# Side-chain swaps in an antibody Fv against a helix-turn-helix protein

Target sequence: MKLLEKLERMHRIHKLIKLEATGTPEEFAERLNLKRRQVYNILNELRDIGADIQYNTVSRTYYYKNDFDMEIRIGKYSR

Starting Fv: VH: QVQLKQSDAELVKPGASVKISCKASGYNFTKGEMHWVKQKPEQGLDWIGYIQPQVGWKKYNEKFKDKVTLTADKSSSTASMHLNSLTSEDSAVYFCKRSYRNGIYWGQGTTLTVSS VL: DILMTQSHKFMSTSVGDRVSITCKASQDISNHFAWYQQKPGRSPKVLIYSTSNRYTGVPDRFTGSGSGTDFTLTISNVQSEDLTDYFCQQTYSSPVTFGVGTKLELK

Modelled complex:
Amino acid sequence: MKLLEKLERMHRIHKLIKLEATGTPEEFAERLNLKRRQVYNILNELRDIGADIQYNTVSRTYYYKNDFDMEIRIGKYSR
Amino acid sequence: QVQLKQSDAELVKPGASVKISCKASGYNFTKGEMHWVKQKPEQGLDWIGYIQPQVGWKKYNEKFKDKVTLTADKSSSTASMHLNSLTSEDSAVYFCKRSYRNGIYWGQGTTLTVSS
Amino acid sequence: DILMTQSHKFMSTSVGDRVSITCKASQDISNHFAWYQQKPGRSPKVLIYSTSNRYTGVPDRFTGSGSGTDFTLTISNVQSEDLTDYFCQQTYSSPVTFGVGTKLELK
């Protein structure tokens, strides 16, 4: 998998967690067209860079327990 | 204060369609999911499905996928449930419901009566 | 689909008594389980979430216990306002499913 594709996938997962709109782990993987292990690995990569990702059984979603945000900027800069 | 205000009771004829609405206030409508639940008199609760207002993701209970269409309008903070081809089996009270973290919030319910 | 079974549709009790309402899941749902109370003409009100956590504002006489497949709501010192309907719910998998309910009535 190309680096850019991986970053896009990670950013999409990040946005859904931030929206608190992932559904159950199975629903999340299904929606992303990924295997459950692939989603789990990306969640762990987000944890490795500082996210505190928890799962809430009442609202049935992954969410950030901490104030985690990420921005990925790719392009030319004028300085 | 989180509030979910549902539209008024409906009396409709078999074969018609109806829209039941749920206006949200007191929170960011785009966060989380809006769920819908059906309750017939003296029967249990049936989960219909949910919609995510920002991305438009939906999940339907298979029992309802051909009966129900869920929509959400961000500008009015209103989720809606459209029921088609109504029969007497659709007569029930319908609830919208939101869970956020450990918070659980229900609309007041909308009574739908389908009679000839 | 996960079937939630409440074995008793009706239970009789007296004010001041202790009563236990049970719910069984057709498979292990861990602690993804809640108890609701519903009075006639009103929306469901959550009593217990995640099996044993009392929701804000719910009196101490309501206690949730169990795990996996077997869950219990215990009401100590039953009050007259407790004589109503109680439902269990699982949120482990879609579709979300509910028990058919147990009506607690005056003996």

The target is a helix-turn-helix type 11 domain-containing protein from Bacteroidales bacterium Barb6. The site joins a helical region, Leu16 to Arg31, with a strand-and-loop segment, Tyr55 to Arg60. VH CDR2 lies against the former, VH CDR3 reaches from Glu20 to Val58, and VL meets Glu27, Thr57, Val58 and Arg60.

All structures come from modelling, and all binding effects are predicted from them, not measured. Numbering is sequential along each chain. Binder residues carry VH or VL, and unprefixed residues are the target's. Each step is compared with the parent, the best design so far.

## Step 1: VH S99A/VL S52T

All told, the VH S99A/VL S52T variant is predicted to bind more strongly, and it becomes the parent. VH Ala99, lacking the hydroxyl, leaves Ser59 but stays against nonpolar Val58. VL residue 52 has no steady target contact in either form. VH Glu33 gains a salt bridge to Arg60, while VH Gly32 loses its backbone hydrogen bond to Leu19. Neither swap can be credited alone.

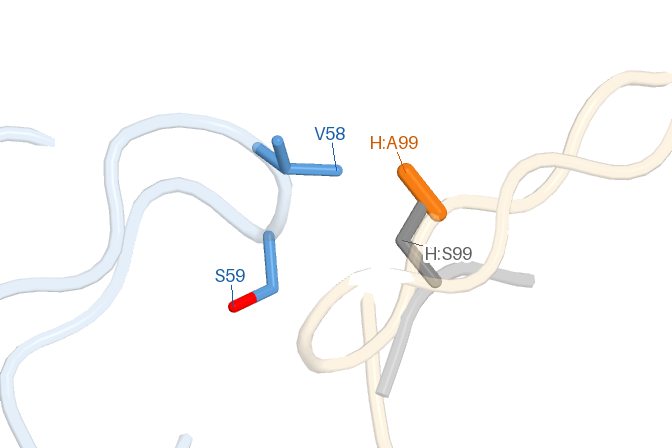
VH S99A beside Val58 and Ser59, with the old side chain gray, the new one orange and target residues blue. Dashes in these pictures mark polar contacts in a single prediction; the description keeps to bonds found in a majority of the models.

## Step 2: VH N102D

The predicted effect of VH N102D on binding is detrimental. VH Asn102 hydrogen-bonds to Asn56, whereas the aspartate makes no steady contact here. Their shapes are similar, so the added charge or the missing amide donor may be responsible.

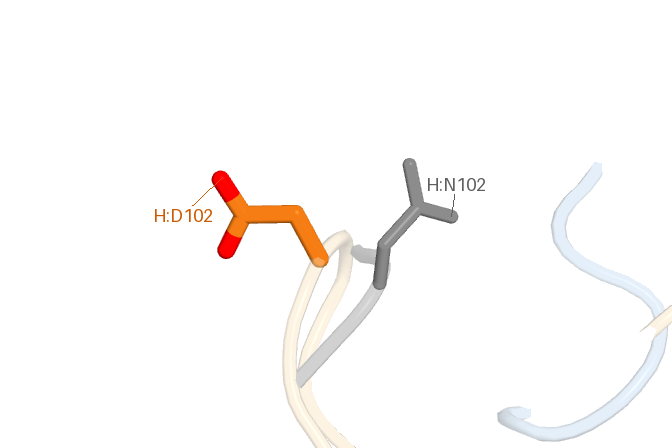
VH N102D, with the old binder laid onto the new pose and no target residue near enough to draw.

## Step 3: VH V55F

The modelled consequence of VH V55F is weakened binding. The valine rests on Ala21, but the larger ring meets Leu19 instead. VH Trp57 loses Thr22, and VH Tyr100 loses a hydrogen bond to Glu20, suggesting that the bulk unsettles other contacts.

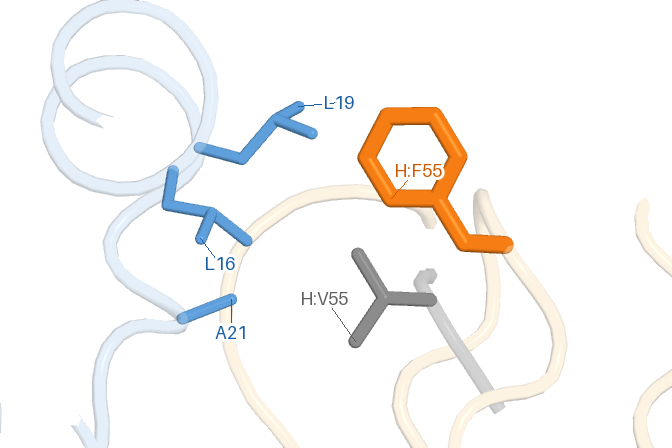
VH V55F with Leu16, Leu19 and Ala21.

## Step 4: VL T91E/Y92N

Overall, the VL T91E/Y92N variant is expected to bind about as well as the parent, which is kept. VL Glu91 trades the threonine's hydrogen bond to the Thr57 backbone for a salt bridge to Arg60, and VL residue 92 remains peripheral. The pose shifts and VH Glu33 loses its own bridge to Arg60, so one pairing may simply replace another.

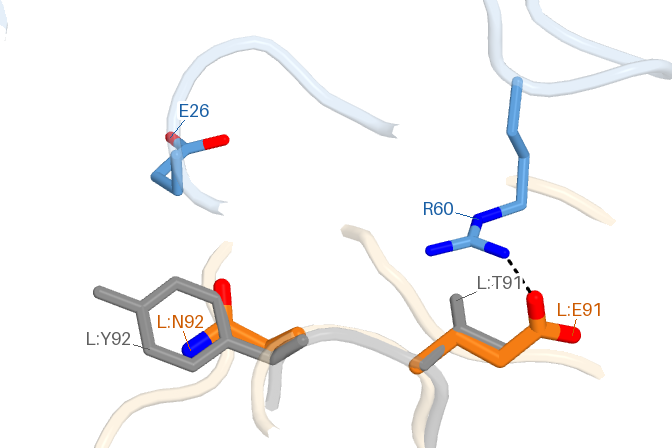
VL T91E/Y92N with Glu26 and Arg60, the old binder laid onto the new pose.

## Step 5: VH R101G/VL N31F

The computed effect of VH R101G/VL N31F is unfavorable. The salt bridge from VH Arg101 to Glu20 gives way to a backbone hydrogen bond to Asn56. VL Phe31 settles against Thr57, which the asparagine only grazes. Losing the charge pair is a plausible cost, though the swaps are not separated.

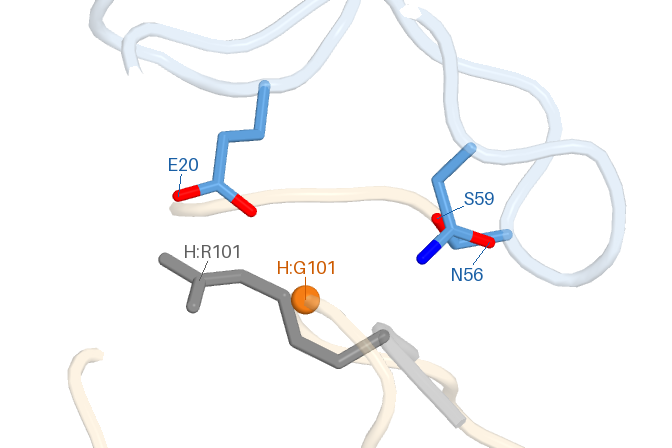
VH R101G with Glu20, Asn56 and Ser59.

## Step 6: VH W57F

The predicted consequence of VH W57F is strengthened binding, and the swap is carried forward. Phenylalanine keeps the tryptophan's packing against Leu16 and Arg31 and gives up Thr22. No new contact explains the gain, but the smaller, wholly nonpolar ring may fit this surface better.

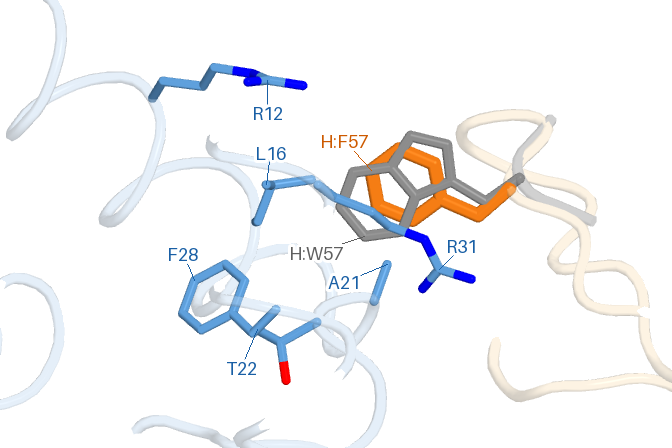
VH W57F with Leu16, Thr22, Arg31 and neighboring target residues.

## Step 7: VH F57L/K59T

All told, the VH F57L/K59T variant is predicted to bind far more weakly. VH Leu57 retains Arg31 but loses Leu16. VH Thr59 hydrogen-bonds to Arg31, replacing the lysine's salt bridge to Glu30, and the bridge from VH Glu33 to Arg60 also breaks. Lost nonpolar packing and lost charge pairing may both contribute.

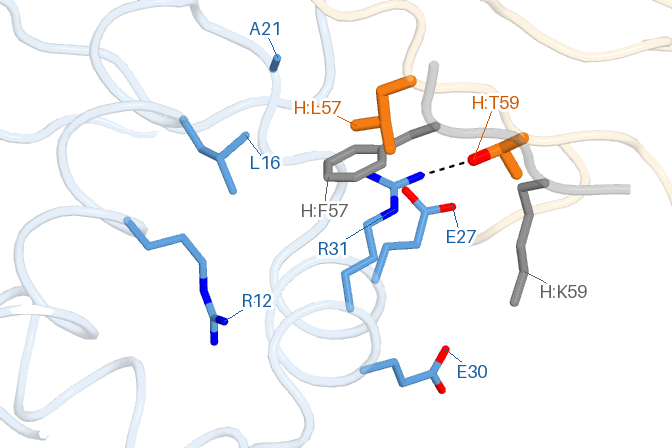
VH F57L/K59T with Leu16, Glu27, Glu30 and Arg31.

## Step 8: VL H32N/S94A

The modelled effect of VL H32N/S94A is roughly neutral, so the parent stands. VL Asn32 keeps the histidine's contact with Thr57 but not Tyr55. VL Ala94 lacks the hydroxyl that bonds to Glu27 and Arg60, while VH His35 comes to rest against Arg60. The lost contacts appear dispensable or compensated.

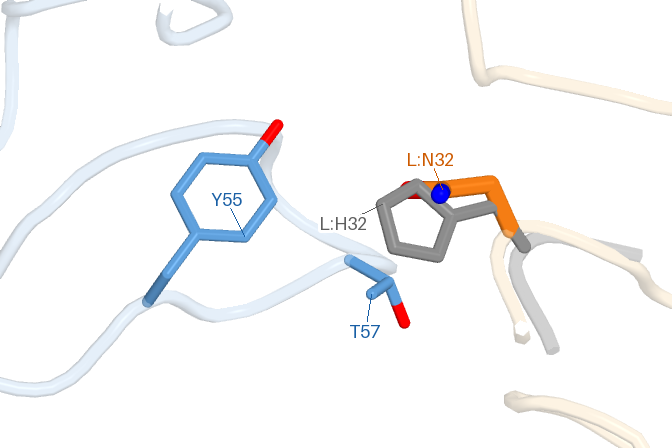
VL H32N with Tyr55 and Thr57.

## Step 9: VH G103S/VL S94G

The computed consequence of VH G103S/VL S94G is stronger binding, making this the new parent. VH residue 103 only brushes Val58 either way. VL Gly94 exchanges the serine's hydrogen bonds to Glu27 and Arg60 for a backbone bond to Glu26. VL Ser93 also bonds to Glu26, and VH His35 and VH Tyr50 close against Arg60. Glycine's flexibility may permit this arrangement, but neither swap is tested alone.

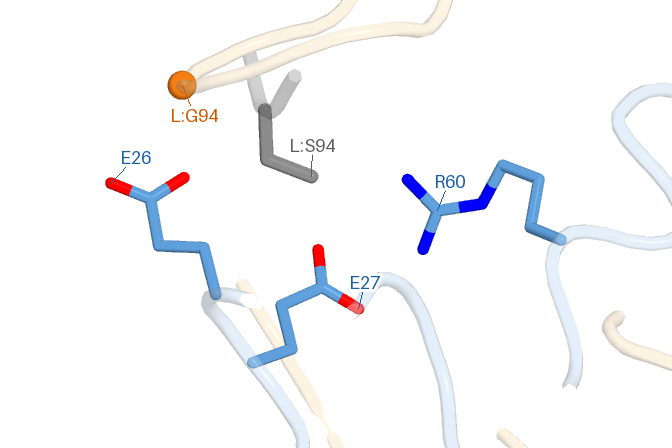
VL S94G with Glu26, Glu27 and Arg60.

## Step 10: VH V55F

On this parent, the VH V55F variant is expected to bind more weakly. The ring keeps Ala21 and adds Lys15, Leu16 and Leu19, yet VH His35 and VH Tyr50 come away from Arg60. As in step 3, local bulk seems to cost contacts elsewhere.

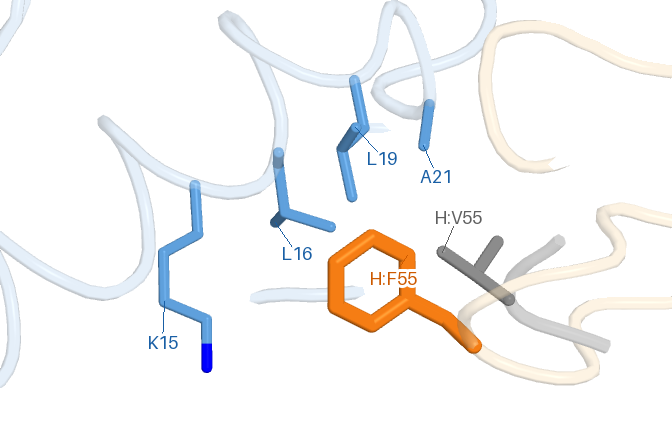
VH V55F with Lys15, Leu16, Leu19 and Ala21.

## Step 11: VH N102D

The predicted effect of VH N102D on this parent is detrimental. This time the hydrogen bond to Asn56 survives, although VH His35 and VH Tyr50 lose their packing against Arg60. A broken bond to Asn56 therefore cannot explain both results, and a preference for the neutral amide fits better.

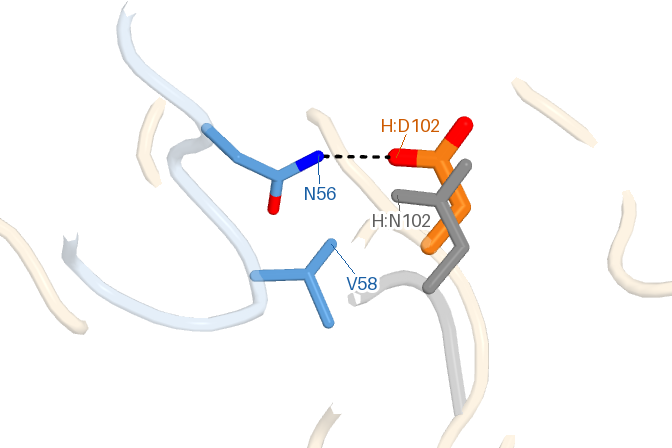
VH N102D with Asn56 and Val58.

## Step 12: VH A99P/VL Y92F

The modelled consequence of VH A99P/VL Y92F is weakened binding. VH Pro99 keeps Val58 and adds Ser59, while VL Phe92 loses the tyrosine's faint contact with Thr24. Packing around Arg60 again loosens. Proline may constrain the loop unfavorably, though its share is unknown.

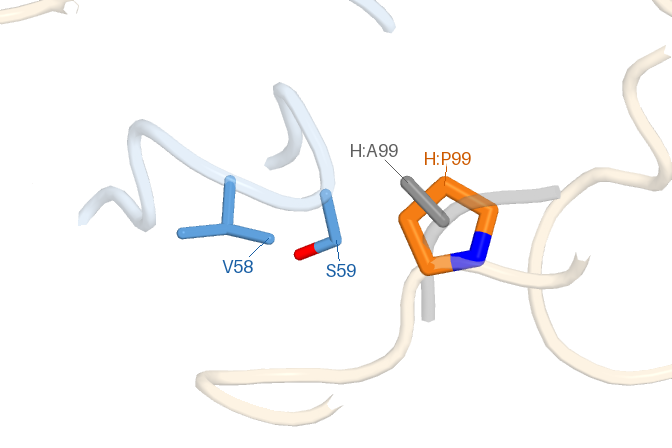
VH A99P with Val58 and Ser59.

## Step 13: VH Y50R/I104L

Overall, the VH Y50R/I104L variant is predicted to bind much more weakly. VH Tyr50 hydrogen-bonds to Glu27 and Arg31 and lies against Arg60. Arginine pairs with Glu27 but brings positive charge close to both target arginines, and VH Glu33 loses its bridge to Arg60. VH Leu104 keeps the isoleucine's contact with Val58. Repulsion is a plausible cause, but it is not isolated.

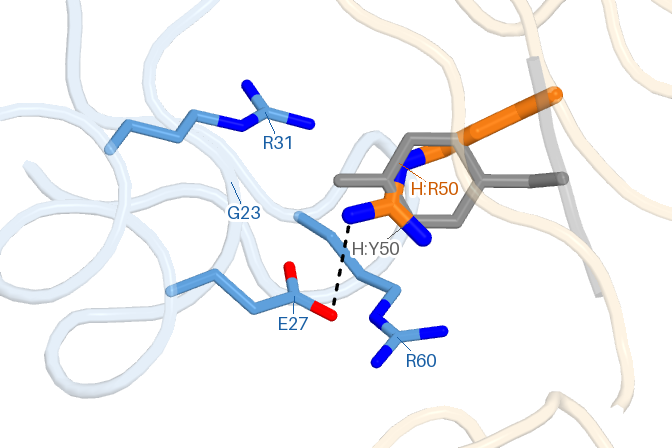
VH Y50R with Gly23, Glu27, Arg31 and Arg60.

## Step 14: VL Y49W

The computed effect of VL Y49W is strongly detrimental. Either ring at this framework position touches Val58, but with tryptophan VH His35 leaves Arg60 and VH Tyr50 loses its hydrogen bond to Glu27. The larger indole may disturb how the Fv sits.

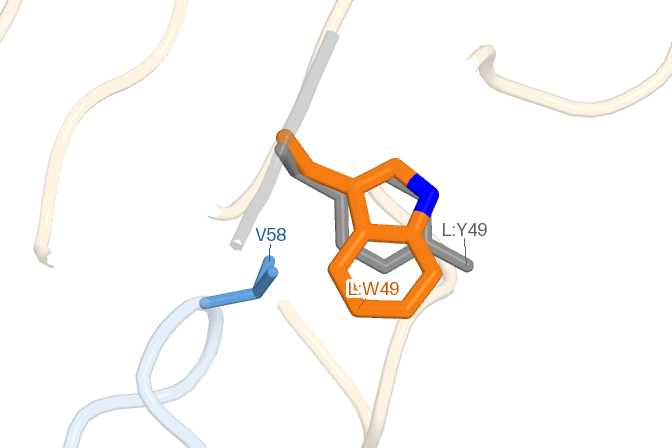
VL Y49W with Val58.

## Step 15: VL S50N

The expected consequence of VL S50N is weaker binding. Serine and asparagine both hydrogen-bond to Thr57, so the contacts leave the difference unexplained.

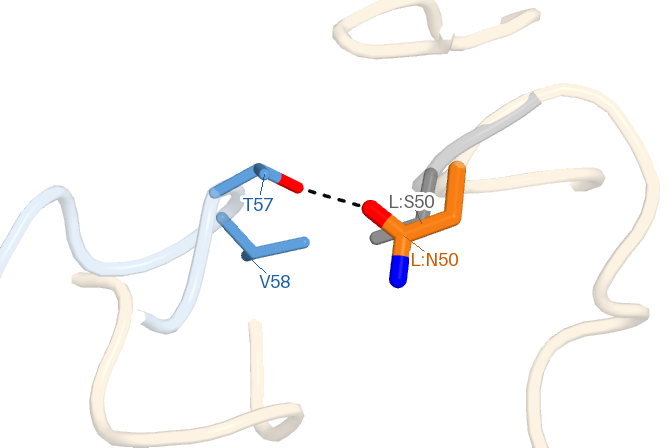
VL S50N with Thr57 and Val58.

## Step 16: VH K59R/Y100H

All told, the VH K59R/Y100H variant is predicted to bind more weakly. VH Arg59 keeps the lysine's salt bridge to Glu27 and adds another to Glu30, but approaches the like-charged Arg31. VH His100 hydrogen-bonds to Glu20 in place of the tyrosine's packing, and VH Tyr50 loses Glu27. These costs may outweigh the new polar contacts.

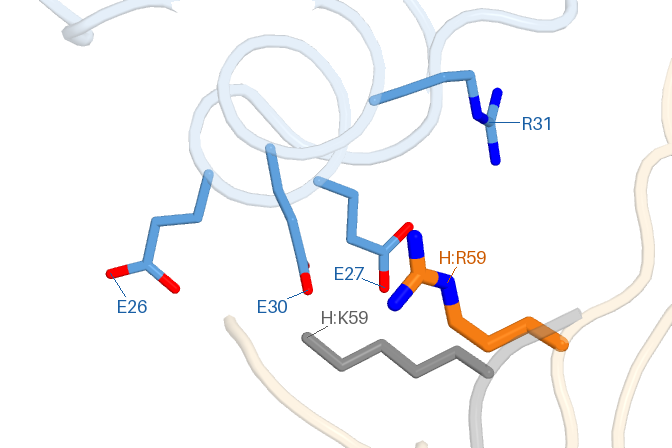
VH K59R with Glu26, Glu27, Glu30 and Arg31.

## Step 17: VH N102D/VL G94F

The modelled effect of VH N102D/VL G94F is severely detrimental. VH Asp102 still bonds to Asn56. VL Phe94 gives up the backbone bond to Glu26 and lies against Glu27 and Arg60, and VH Glu33 loses its salt bridge there. The drop exceeds that of VH N102D alone, suggesting that the ring crowds this charged patch.

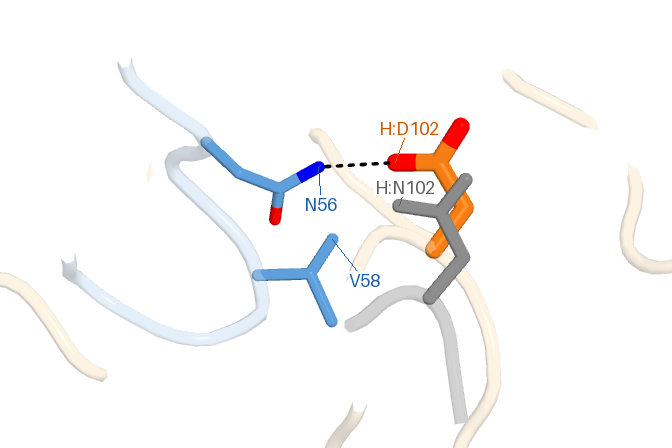
VH N102D beside Asn56 and Val58.

## Step 18: VH F57Y

The predicted consequence of VH F57Y is greatly weakened binding. Tyrosine stays against Arg31 but loses Leu16, and VH Glu33 no longer pairs with Arg60. The added hydroxyl probably suits the nonpolar surface poorly. Leucine also loses Leu16 in step 7, which suggests that this contact matters.

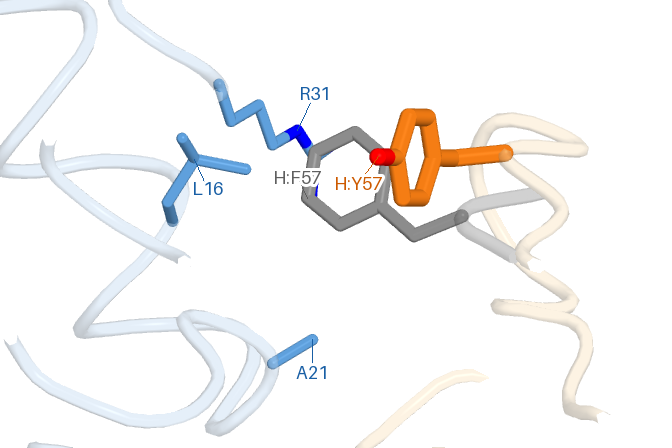
VH F57Y with Leu16, Ala21 and Arg31.

## VH W57F/S99A/G103S with VL S52T/S94G

The best design is the one from step 9, which also carries the swaps of steps 1 and 6. It is predicted to bind far more strongly than the starting Fv, and its interface is modelled with confidence.

Final Fv: VH: QVQLKQSDAELVKPGASVKISCKASGYNFTKGEMHWVKQKPEQGLDWIGYIQPQVGFKKYNEKFKDKVTLTADKSSSTASMHLNSLTSEDSAVYFCKRAYRNSIYWGQGTTLTVSS VL: DILMTQSHKFMSTSVGDRVSITCKASQDISNHFAWYQQKPGRSPKVLIYSTTNRYTGVPDRFTGSGSGTDFTLTISNVQSEDLTDYFCQQTYSGPVTFGVGTKLELK

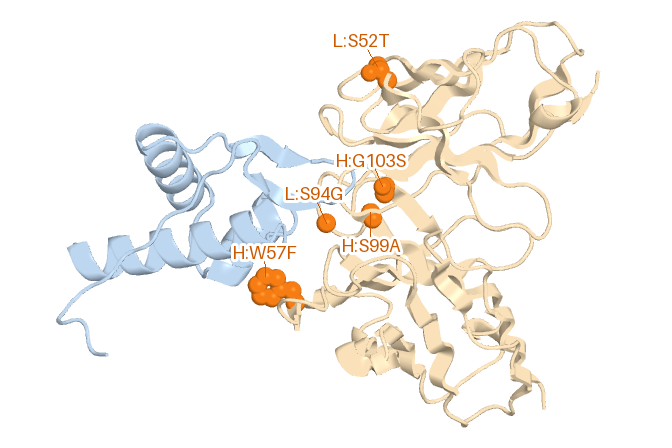
The whole complex, with the target pale blue, the binder pale orange and side chains that differ from the start as orange spheres.

## What the target wants from a binder

On the helical side, the predictions favor phenylalanine at VH 57, against Leu16 and Arg31, and a compact valine at VH 55, against Ala21. The nearby glutamates appear well served by positive partners, with VH Lys59 meeting Glu27 and VH Arg101 meeting Glu20.

Arg60 seems to be the hub of the interface. It pairs with VH Glu33 and is flanked by VH His35, VL Thr91 and VH Tyr50, whose neutral side chain can bond to both Glu27 and Arg31. Glycine at VL 94 and alanine at VH 99 belong to the favored design, although each arrives with a second swap. Along the loop from Asn56 to Val58, the models prefer a neutral amide at VH 102, a small hydroxyl at VL 50 and tyrosine at VL 49.

The predictions disfavor larger rings at VH 55 and VL 49, tyrosine at VH 57 and negative charge at VH 102. Paired swaps also argue against bulk at VL 94 and positive charge at VH 50. Overall, they favor side chains that fit locally while leaving the contacts around Glu27 and Arg60 in place.